# Substitutions in a minibinder against a CHC2-type zinc finger protein

The target, a CHC2-type zinc finger domain-containing protein from Bacteroidota (possibly one domain of it): MPENLNLVEIASKHVLLQQSRKALKARCPFHKDDTTSLMITPQNNFFKCFGCGAEGGPIEFLMRIENKSRTEIVNGLAKQGFPL

The starting binder, 94 residues long: DPPEANVLLRFLSALRRELERRRGDEGLRLSAKFFSYVMDEPPGAGRRLIAELRAAGREDLIPVFRRVFRRMQRRLRREYGPEFVEPIERFARQ

Structure prediction before any mutation:
Amino acid sequence: MPENLNLVEIASKHVLLQQSRKALKARCPFHKDDTTSLMITPQNNFFKCFGCGAEGGPIEFLMRIENKSRTEIVNGLAKQGFPL
Amino acid sequence: DPPEANVLLRFLSALRRELERRRGDEGLRLSAKFFSYVMDEPPGAGRRLIAELRAAGREDLIPVFRRVFRRMQRRLRREYGPEFVEPIERFARQ
């Protein structure tokens, strides 16, 4: 089930997450970010970049970080044992 | 009652949208800068942004930022009540 993916766990492998304001922040990995523009709300399993506007859940994060379609991400997860 | 992070997310998203509407890409850059100051947790993120605008010779953007901030503040106070918006207001004290 894609809903079982944990965005914080996934994002932590790619960016340095810092706690702030009951949320997490990071330099956005999806554009040239000279600041700290990425916000993750762990409770919502959701990210938003206030620089480039990228947003979504774990699947959307994986699509952008791996430069793959939703179908490619979903098929890869199924091969890893994440039923859909 | 939404969690504090959710109210913050909604406020910053609304601020970003309205700044973009008024000033396009310049509004988006302004909103991103304010977001970074809020999330760095220094006292007075709004005061820091205003000081940066003055130093850069962009005092013309100060009333735009203040008007948009106040409009979003009023909107979210109506939607969520003052207790959920007050933490955001503390970060942005003029």

Binder helix 1 initially lies against target R21, K22, M39, Q43, F46, K48 and F50. Helix 2 meets target S20, R21, K25, S37 to M39 and F50, while helix 5 reaches target R21. All structures and binding outcomes here are computed, and none has been measured. Substitutions are always in the binder, and each trial builds on the current lead, the best design so far.

Trial 1. A to E at position 5 replaces a methyl group resting against target K22. With it in place, the binder is predicted to fall far short of the starting design. No reliable pose emerges, so the nearby lysine apparently does not suffice to accommodate a longer, acidic side chain.

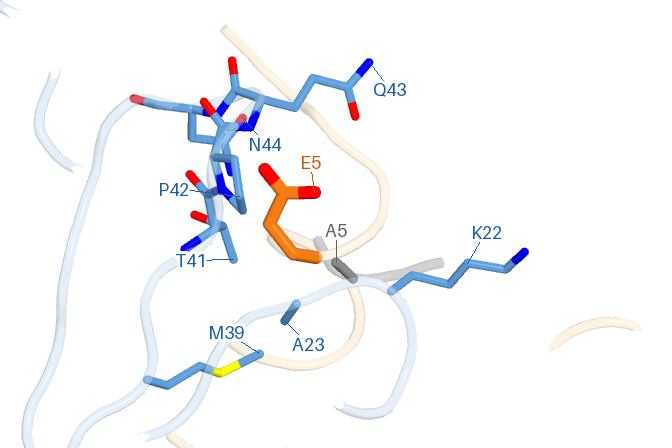
A to E at position 5 near target K22 and A23, overlaid on the earlier pose, with the old side chain gray, the new one orange and target residues blue. Each close-up shows one of several predicted models, with close polar atoms joined by dashes; the text goes by what most predictions agree on, which may be fewer bonds.

Trial 2. S to N at position 13 enlarges a residue that grazes target K48 and F50. With this applied, predicted binding is greatly reduced, and the binder's placement is uncertain. A polar amide may sit poorly beside the ring and the lysine's hydrocarbon stem.

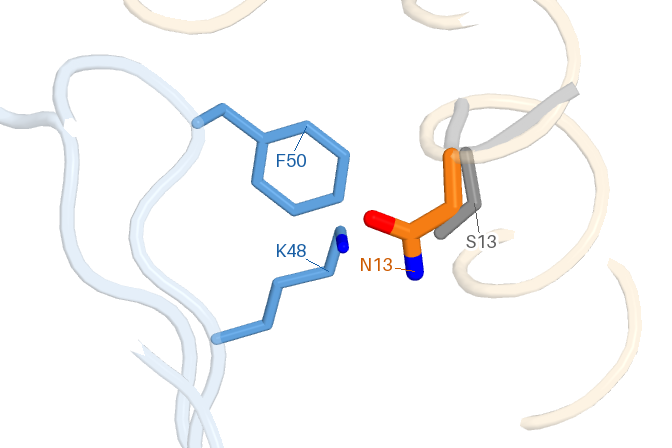
S to N at position 13 near target K48 and F50, overlaid on the earlier pose.

Trial 3. F to I at position 35 comes with S to N at 36. The phenylalanine covers target S37, L38, M39 and F50, and the serine brushes target T35 and T36. The model says the pair greatly weakens the interface, and gives no dependable pose. Losing the broad ring is a plausible cause, though untested alone.

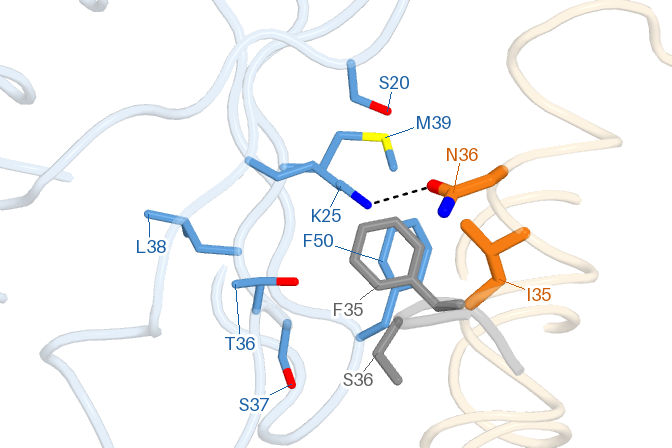
F to I at position 35 and S to N at 36, with target T36, M39 and F50.

Trial 4. This combines L to A at position 8, L to F at 9, M to S at 39 and E to R at 41. Both leucines touch target M39, the methionine meets target S20 and K25, and the glutamate skims target S20 and R21. Carrying all four, the binder is severely impaired in predicted binding and cannot be placed reliably. Altered hydrophobic packing or a new positive charge near target R21 could be responsible.

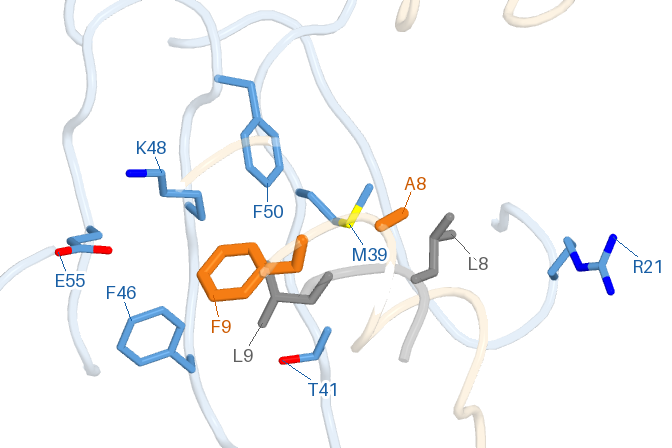
L to A at position 8 and L to F at 9, with target R21, M39 and F46.

Trial 5. S to A at position 36 removes a hydroxyl at the edge of target T35 and T36. This binder is a far weaker predicted hit than the current lead, with no settled pose. The threonines may favor a polar neighbor, but such light contact hardly explains the drop.

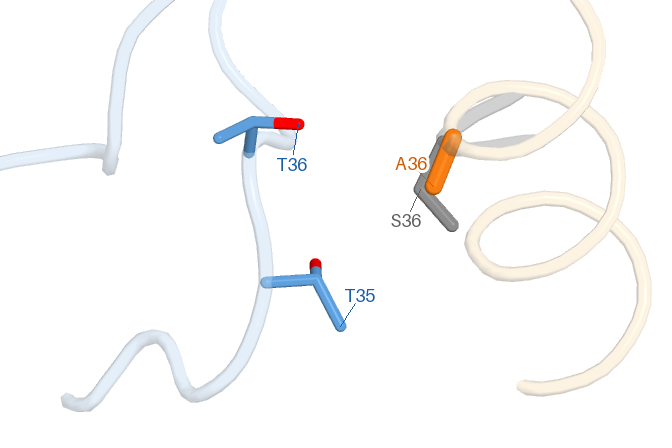
S to A at position 36, with target T35 and T36.

Trial 6. E to F at position 41 changes a loop residue just within reach of target S20 and R21. Owing to this substitution, the modelled complex weakens sharply and its geometry becomes uncertain. A bulky, uncharged ring probably suits this polar, basic patch less well.

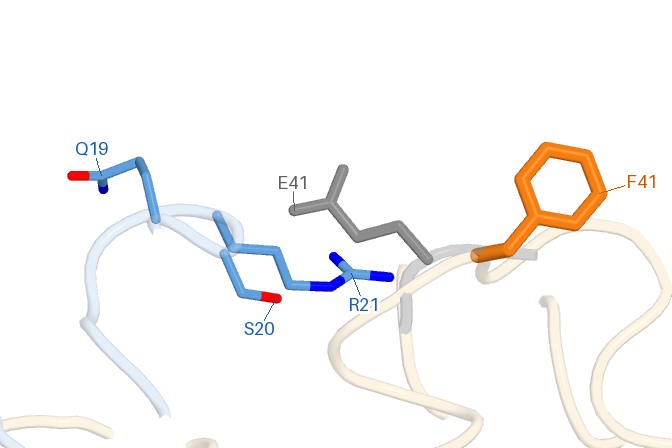
E to F at position 41, with target S20 and R21.

Trial 7. P to S at position 3 is paired with S to Y at 13. The proline rests on target Q43, and the serine lies at the fringe of target K48 and F50. With both in place, the binder is predicted to underperform badly and lacks a trustworthy pose. Tyrosine may be too large here, or the proline may matter.

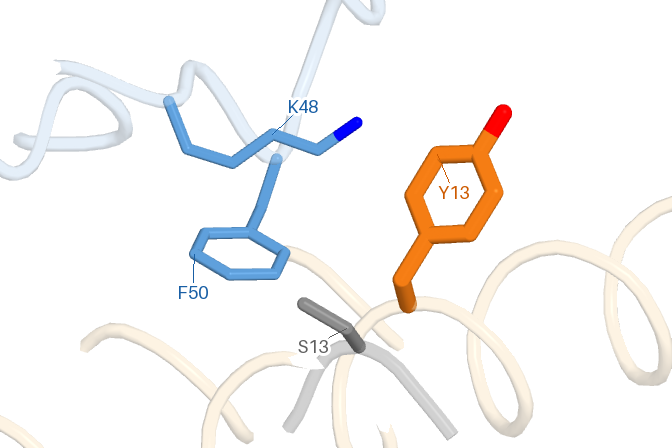
S to Y at position 13, with target K48 and F50.

Trial 8. F to I at position 91 replaces a helix 5 ring lying against target R21. With this applied, predicted binding is enhanced, and the variant becomes the current lead. The isoleucine touches the same arginine, so the contacts do not explain the gain.

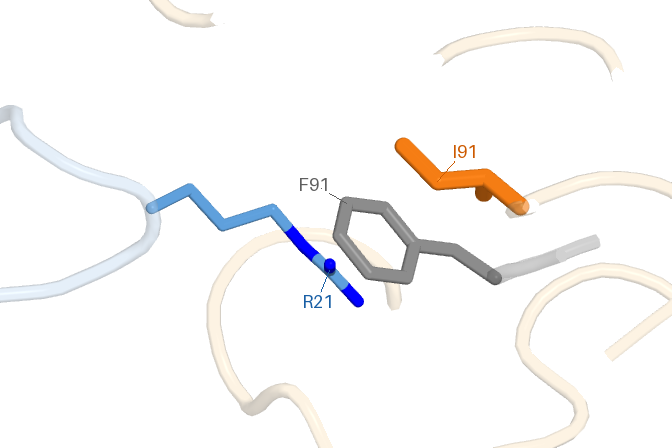
F to I at position 91, with target R21.

Trial 9. S to H at position 36 accompanies E to D at 41. The serine grazes target T36, while in the current lead the glutamate hydrogen-bonds to target S20 and the backbone of R21. The model says the pair greatly weakens the interface, leaving the pose unresolved. Aspartate keeps the charge but may be too short for those bonds, and histidine may crowd the threonine.

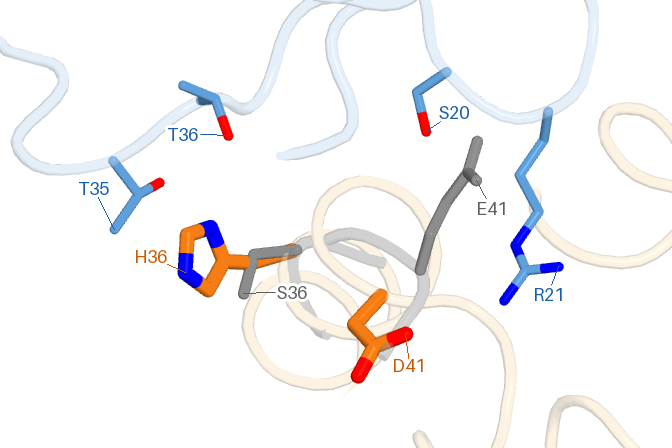
S to H at position 36 and E to D at 41 near target S20, R21 and T36, overlaid on the earlier pose.

Trial 10. A to E at position 5 returns, now alongside binder I91, with the alanine still against target K22. Carrying it, the binder is heavily impaired in predicted binding and again has no reliable placement. The change in helix 5 apparently does not help accommodate glutamate.

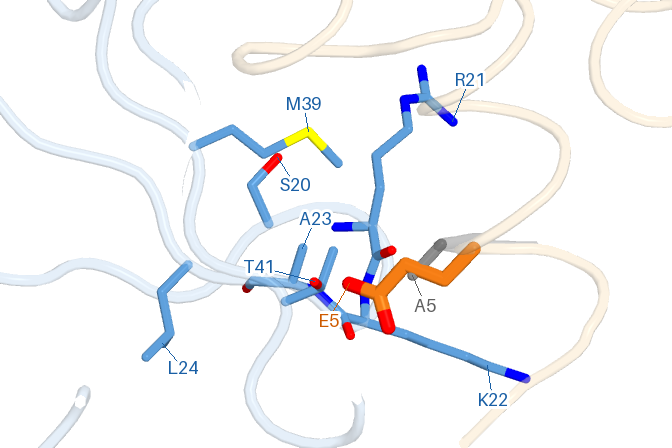
A to E at position 5 near target R21 and K22, overlaid on the earlier pose.

Trial 11. R to E at position 16 comes with I back to F at 91. The arginine lies on target F50 and hydrogen-bonds to its backbone, but sits near the like charge of target K48. The isoleucine touches target R21. This binder is a much weaker predicted hit, with an uncertain pose. Undoing trial 8 may contribute, so the charge reversal cannot be judged separately.

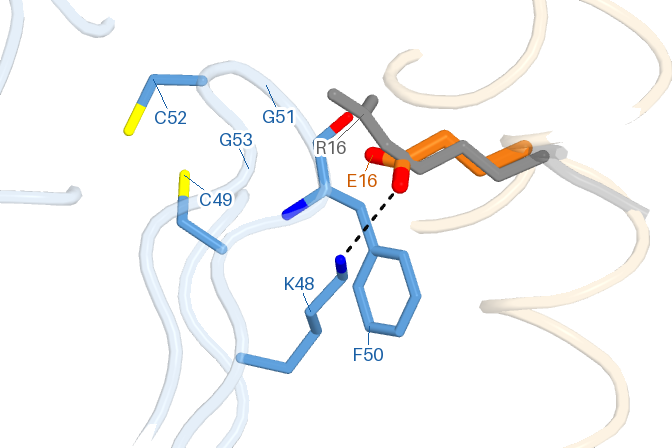
R to E at position 16, with target K48 and F50.

Trial 12. N to D at position 6 joins R to S at 16. The asparagine hydrogen-bonds to target N44, and the arginine sits by target K48 and F50. Owing to the pair, the modelled complex strengthens, and both are carried forward. Binder D6 keeps its hydrogen bond, while S16 still touches target F50 without the backbone bond. Binder F35 gains target T36, and binder L9 loses target F50. Relieving repulsion with a small neutral residue may help, though neither substitution is isolated.

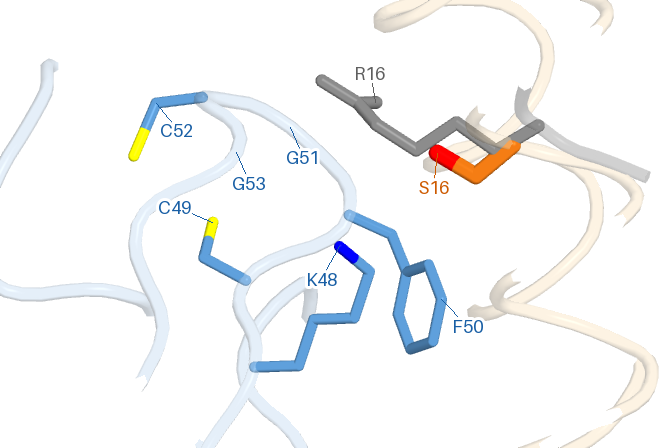
R to S at position 16, with target K48 and F50.

Trial 13. A to K at position 5 is combined with F to W at 35. The alanine touches target K22 and A23, and the phenylalanine spans target T36 to M39 and F50. With both in place, the binder is predicted to trail the current lead by far, without a credible pose. Lysine may repel target K22, and tryptophan may overfill its site.

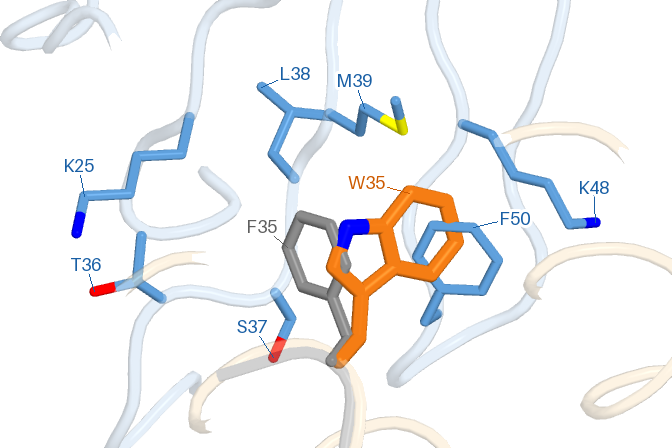
F to W at position 35 near target M39 and F50, overlaid on the earlier pose.

Trial 14. A to E at position 5 is tried on the current lead, where alanine meets target K22 and A23. With it applied, predicted binding is greatly reduced. Binder E5 does form a salt bridge with target R21, which binder P42 now touches too. However, binder L9 loses target K48, and binder M39 loses its packing and backbone hydrogen bond with target K25. The new bridge seems not to repay the disturbance.

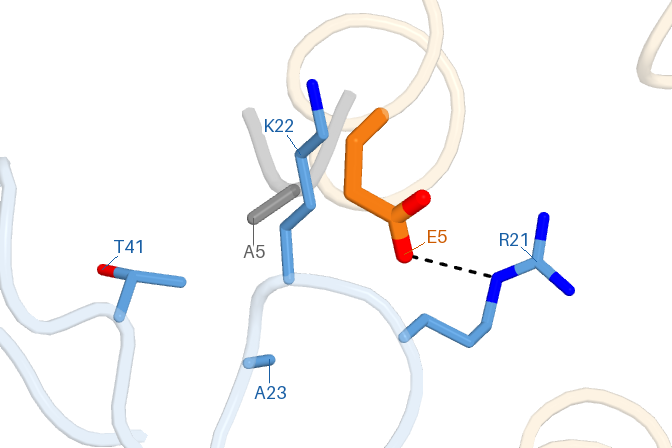
A to E at position 5, with target R21 and K22.

Trial 15. This combines E to D at position 4, L to K at 12, A to E at 32 and F to I at 35. The glutamate skims target K22, and the other three all contact target F50. The model says the set severely weakens the interface, and finds no firm pose. Surrounding that hydrophobic ring with charges is probably costly.

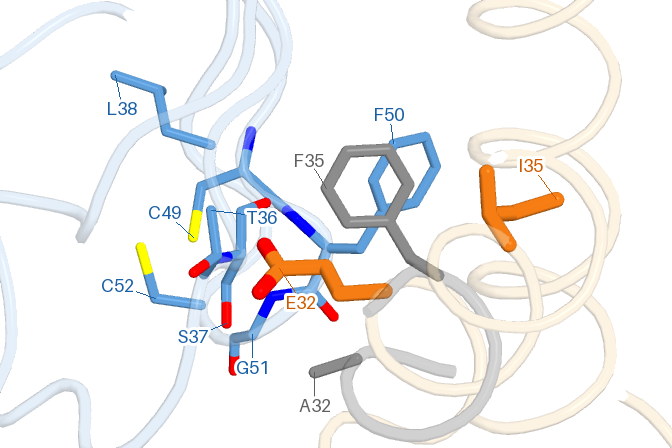
A to E at position 32 and F to I at 35 near target L38 and F50, overlaid on the earlier pose.

Trial 16. F to H at position 35 comes with E to G at 41. The ring covers the patch around target M39 and F50, and the glutamate bonds to target S20 and R21. Carrying both, the binder is strongly impaired in predicted binding, and its position is unclear. Histidine offers less hydrophobic surface, and glycine has no side chain for hydrogen bonding.

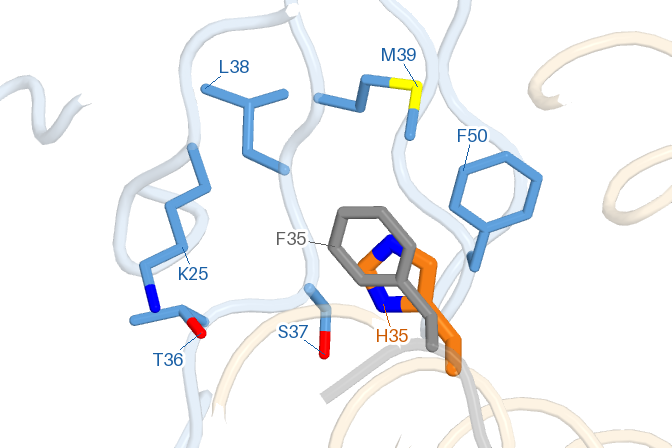
F to H at position 35, with target M39 and F50.

Trial 17. The substitutions are A to T at position 5, L to V at 9, L to Q at 12 and D to E at 40. The old residues touch, respectively, target K22 and A23; M39, T41, F46 and K48; F50; and, faintly, K25. This binder is a far weaker predicted hit and docks unreliably. Shortening one leucine and making the other polar may erode helix 1's packing.

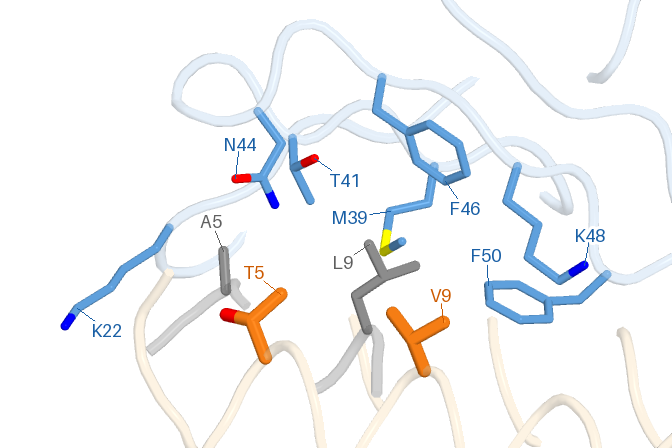
A to T at position 5 and L to V at 9, with target K22, M39 and F46.

Trial 18. F to V at position 35 is paired with V to Y at 38. The phenylalanine lies across target T36 to M39 and F50, and the valine's backbone hydrogen-bonds to target R21. Owing to the pair, the modelled complex weakens greatly, with no convincing pose. Valine probably leaves a gap, while tyrosine may crowd the arginine.

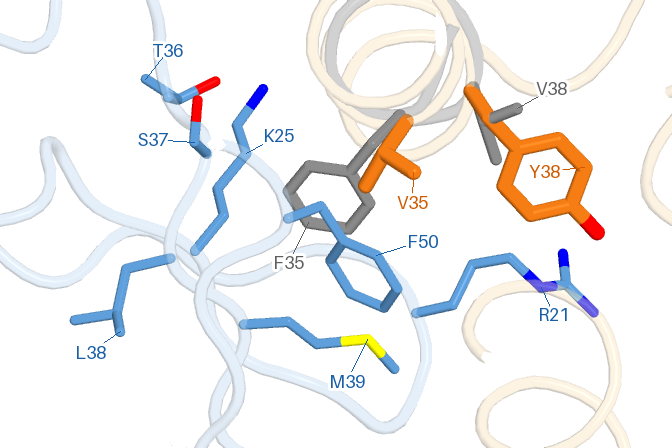
F to V at position 35 and V to Y at 38, with target R21, M39 and F50.

Trial 19. This combines A to E at position 5, S to V at 13, L to N at 28 and S to N at 36. The alanine touches target K22 and A23, and binder S13 touches target K48. The leucine brushes target F50 to C52, and binder S36 brushes target T35 and T36. With all four in place, the binder is predicted to outperform the current lead and replaces it. The pose shifts, and binder E5 forms a salt bridge with target R21 and a hydrogen bond to the backbone of K22. Binder V13 rests on target F46 and K48, binder N28 meets target G51, and binder N36 hydrogen-bonds to target T36. Binder R17 gains a salt bridge with target E55, and binder S31 reaches target F50. Binder L9 trades target M39 and F46 for A23, and binder L8 leaves target R21. The shift may let the glutamate fit, but no single substitution can take the credit.

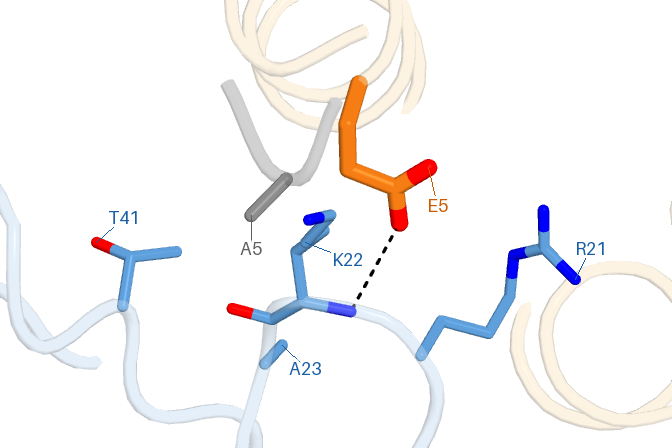
A to E at position 5, with target R21, K22 and A23.

The best design carries the substitutions of trials 8, 12 and 19, and has a confidently modelled interface with far better predicted binding than the start: DPPEEDVLLRFLVALSRELERRRGDEGNRLSAKFFNYVMDEPPGAGRRLIAELRAAGREDLIPVFRRVFRRMQRRLRREYGPEFVEPIERIARQ

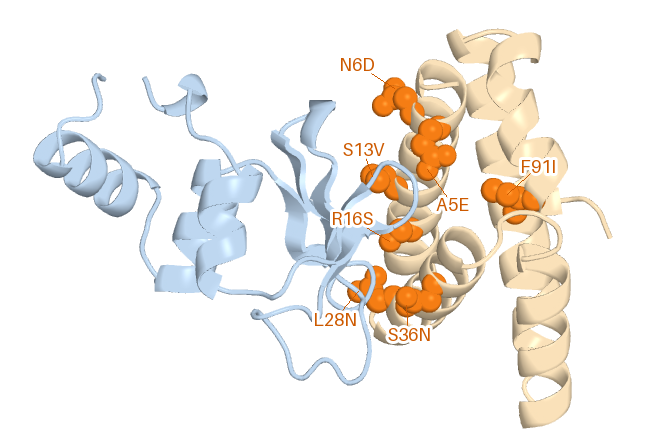
The final complex, with the target pale blue, the binder pale orange and side chains that differ from the start as orange spheres.

The predictions favor uncharged, largely hydrophobic cover for target F50, supplied by binder L12, S16, S31, A32 and F35. Phenylalanine at 35 also reaches target M39, and every variant replacing it fares far worse, although always with other substitutions present. Binder L9 on target A23 and T41, V13 on target F46 and K48, and M39 and P42 on target R21 extend the nonpolar packing.

Around this core, the predictions favor polar partners: binder N36 for target T36, binder R17 for target E55, and binder E5 for target R21. That glutamate helps only as part of the combination that shifts the pose, and is strongly disfavored alone. Isoleucine is preferred to phenylalanine at binder position 91, and glutamate is worth keeping at 41. The changes to avoid are alanine at 36, asparagine at 13 and, less certainly, new charges around target F50 or a positive side chain beside target K48.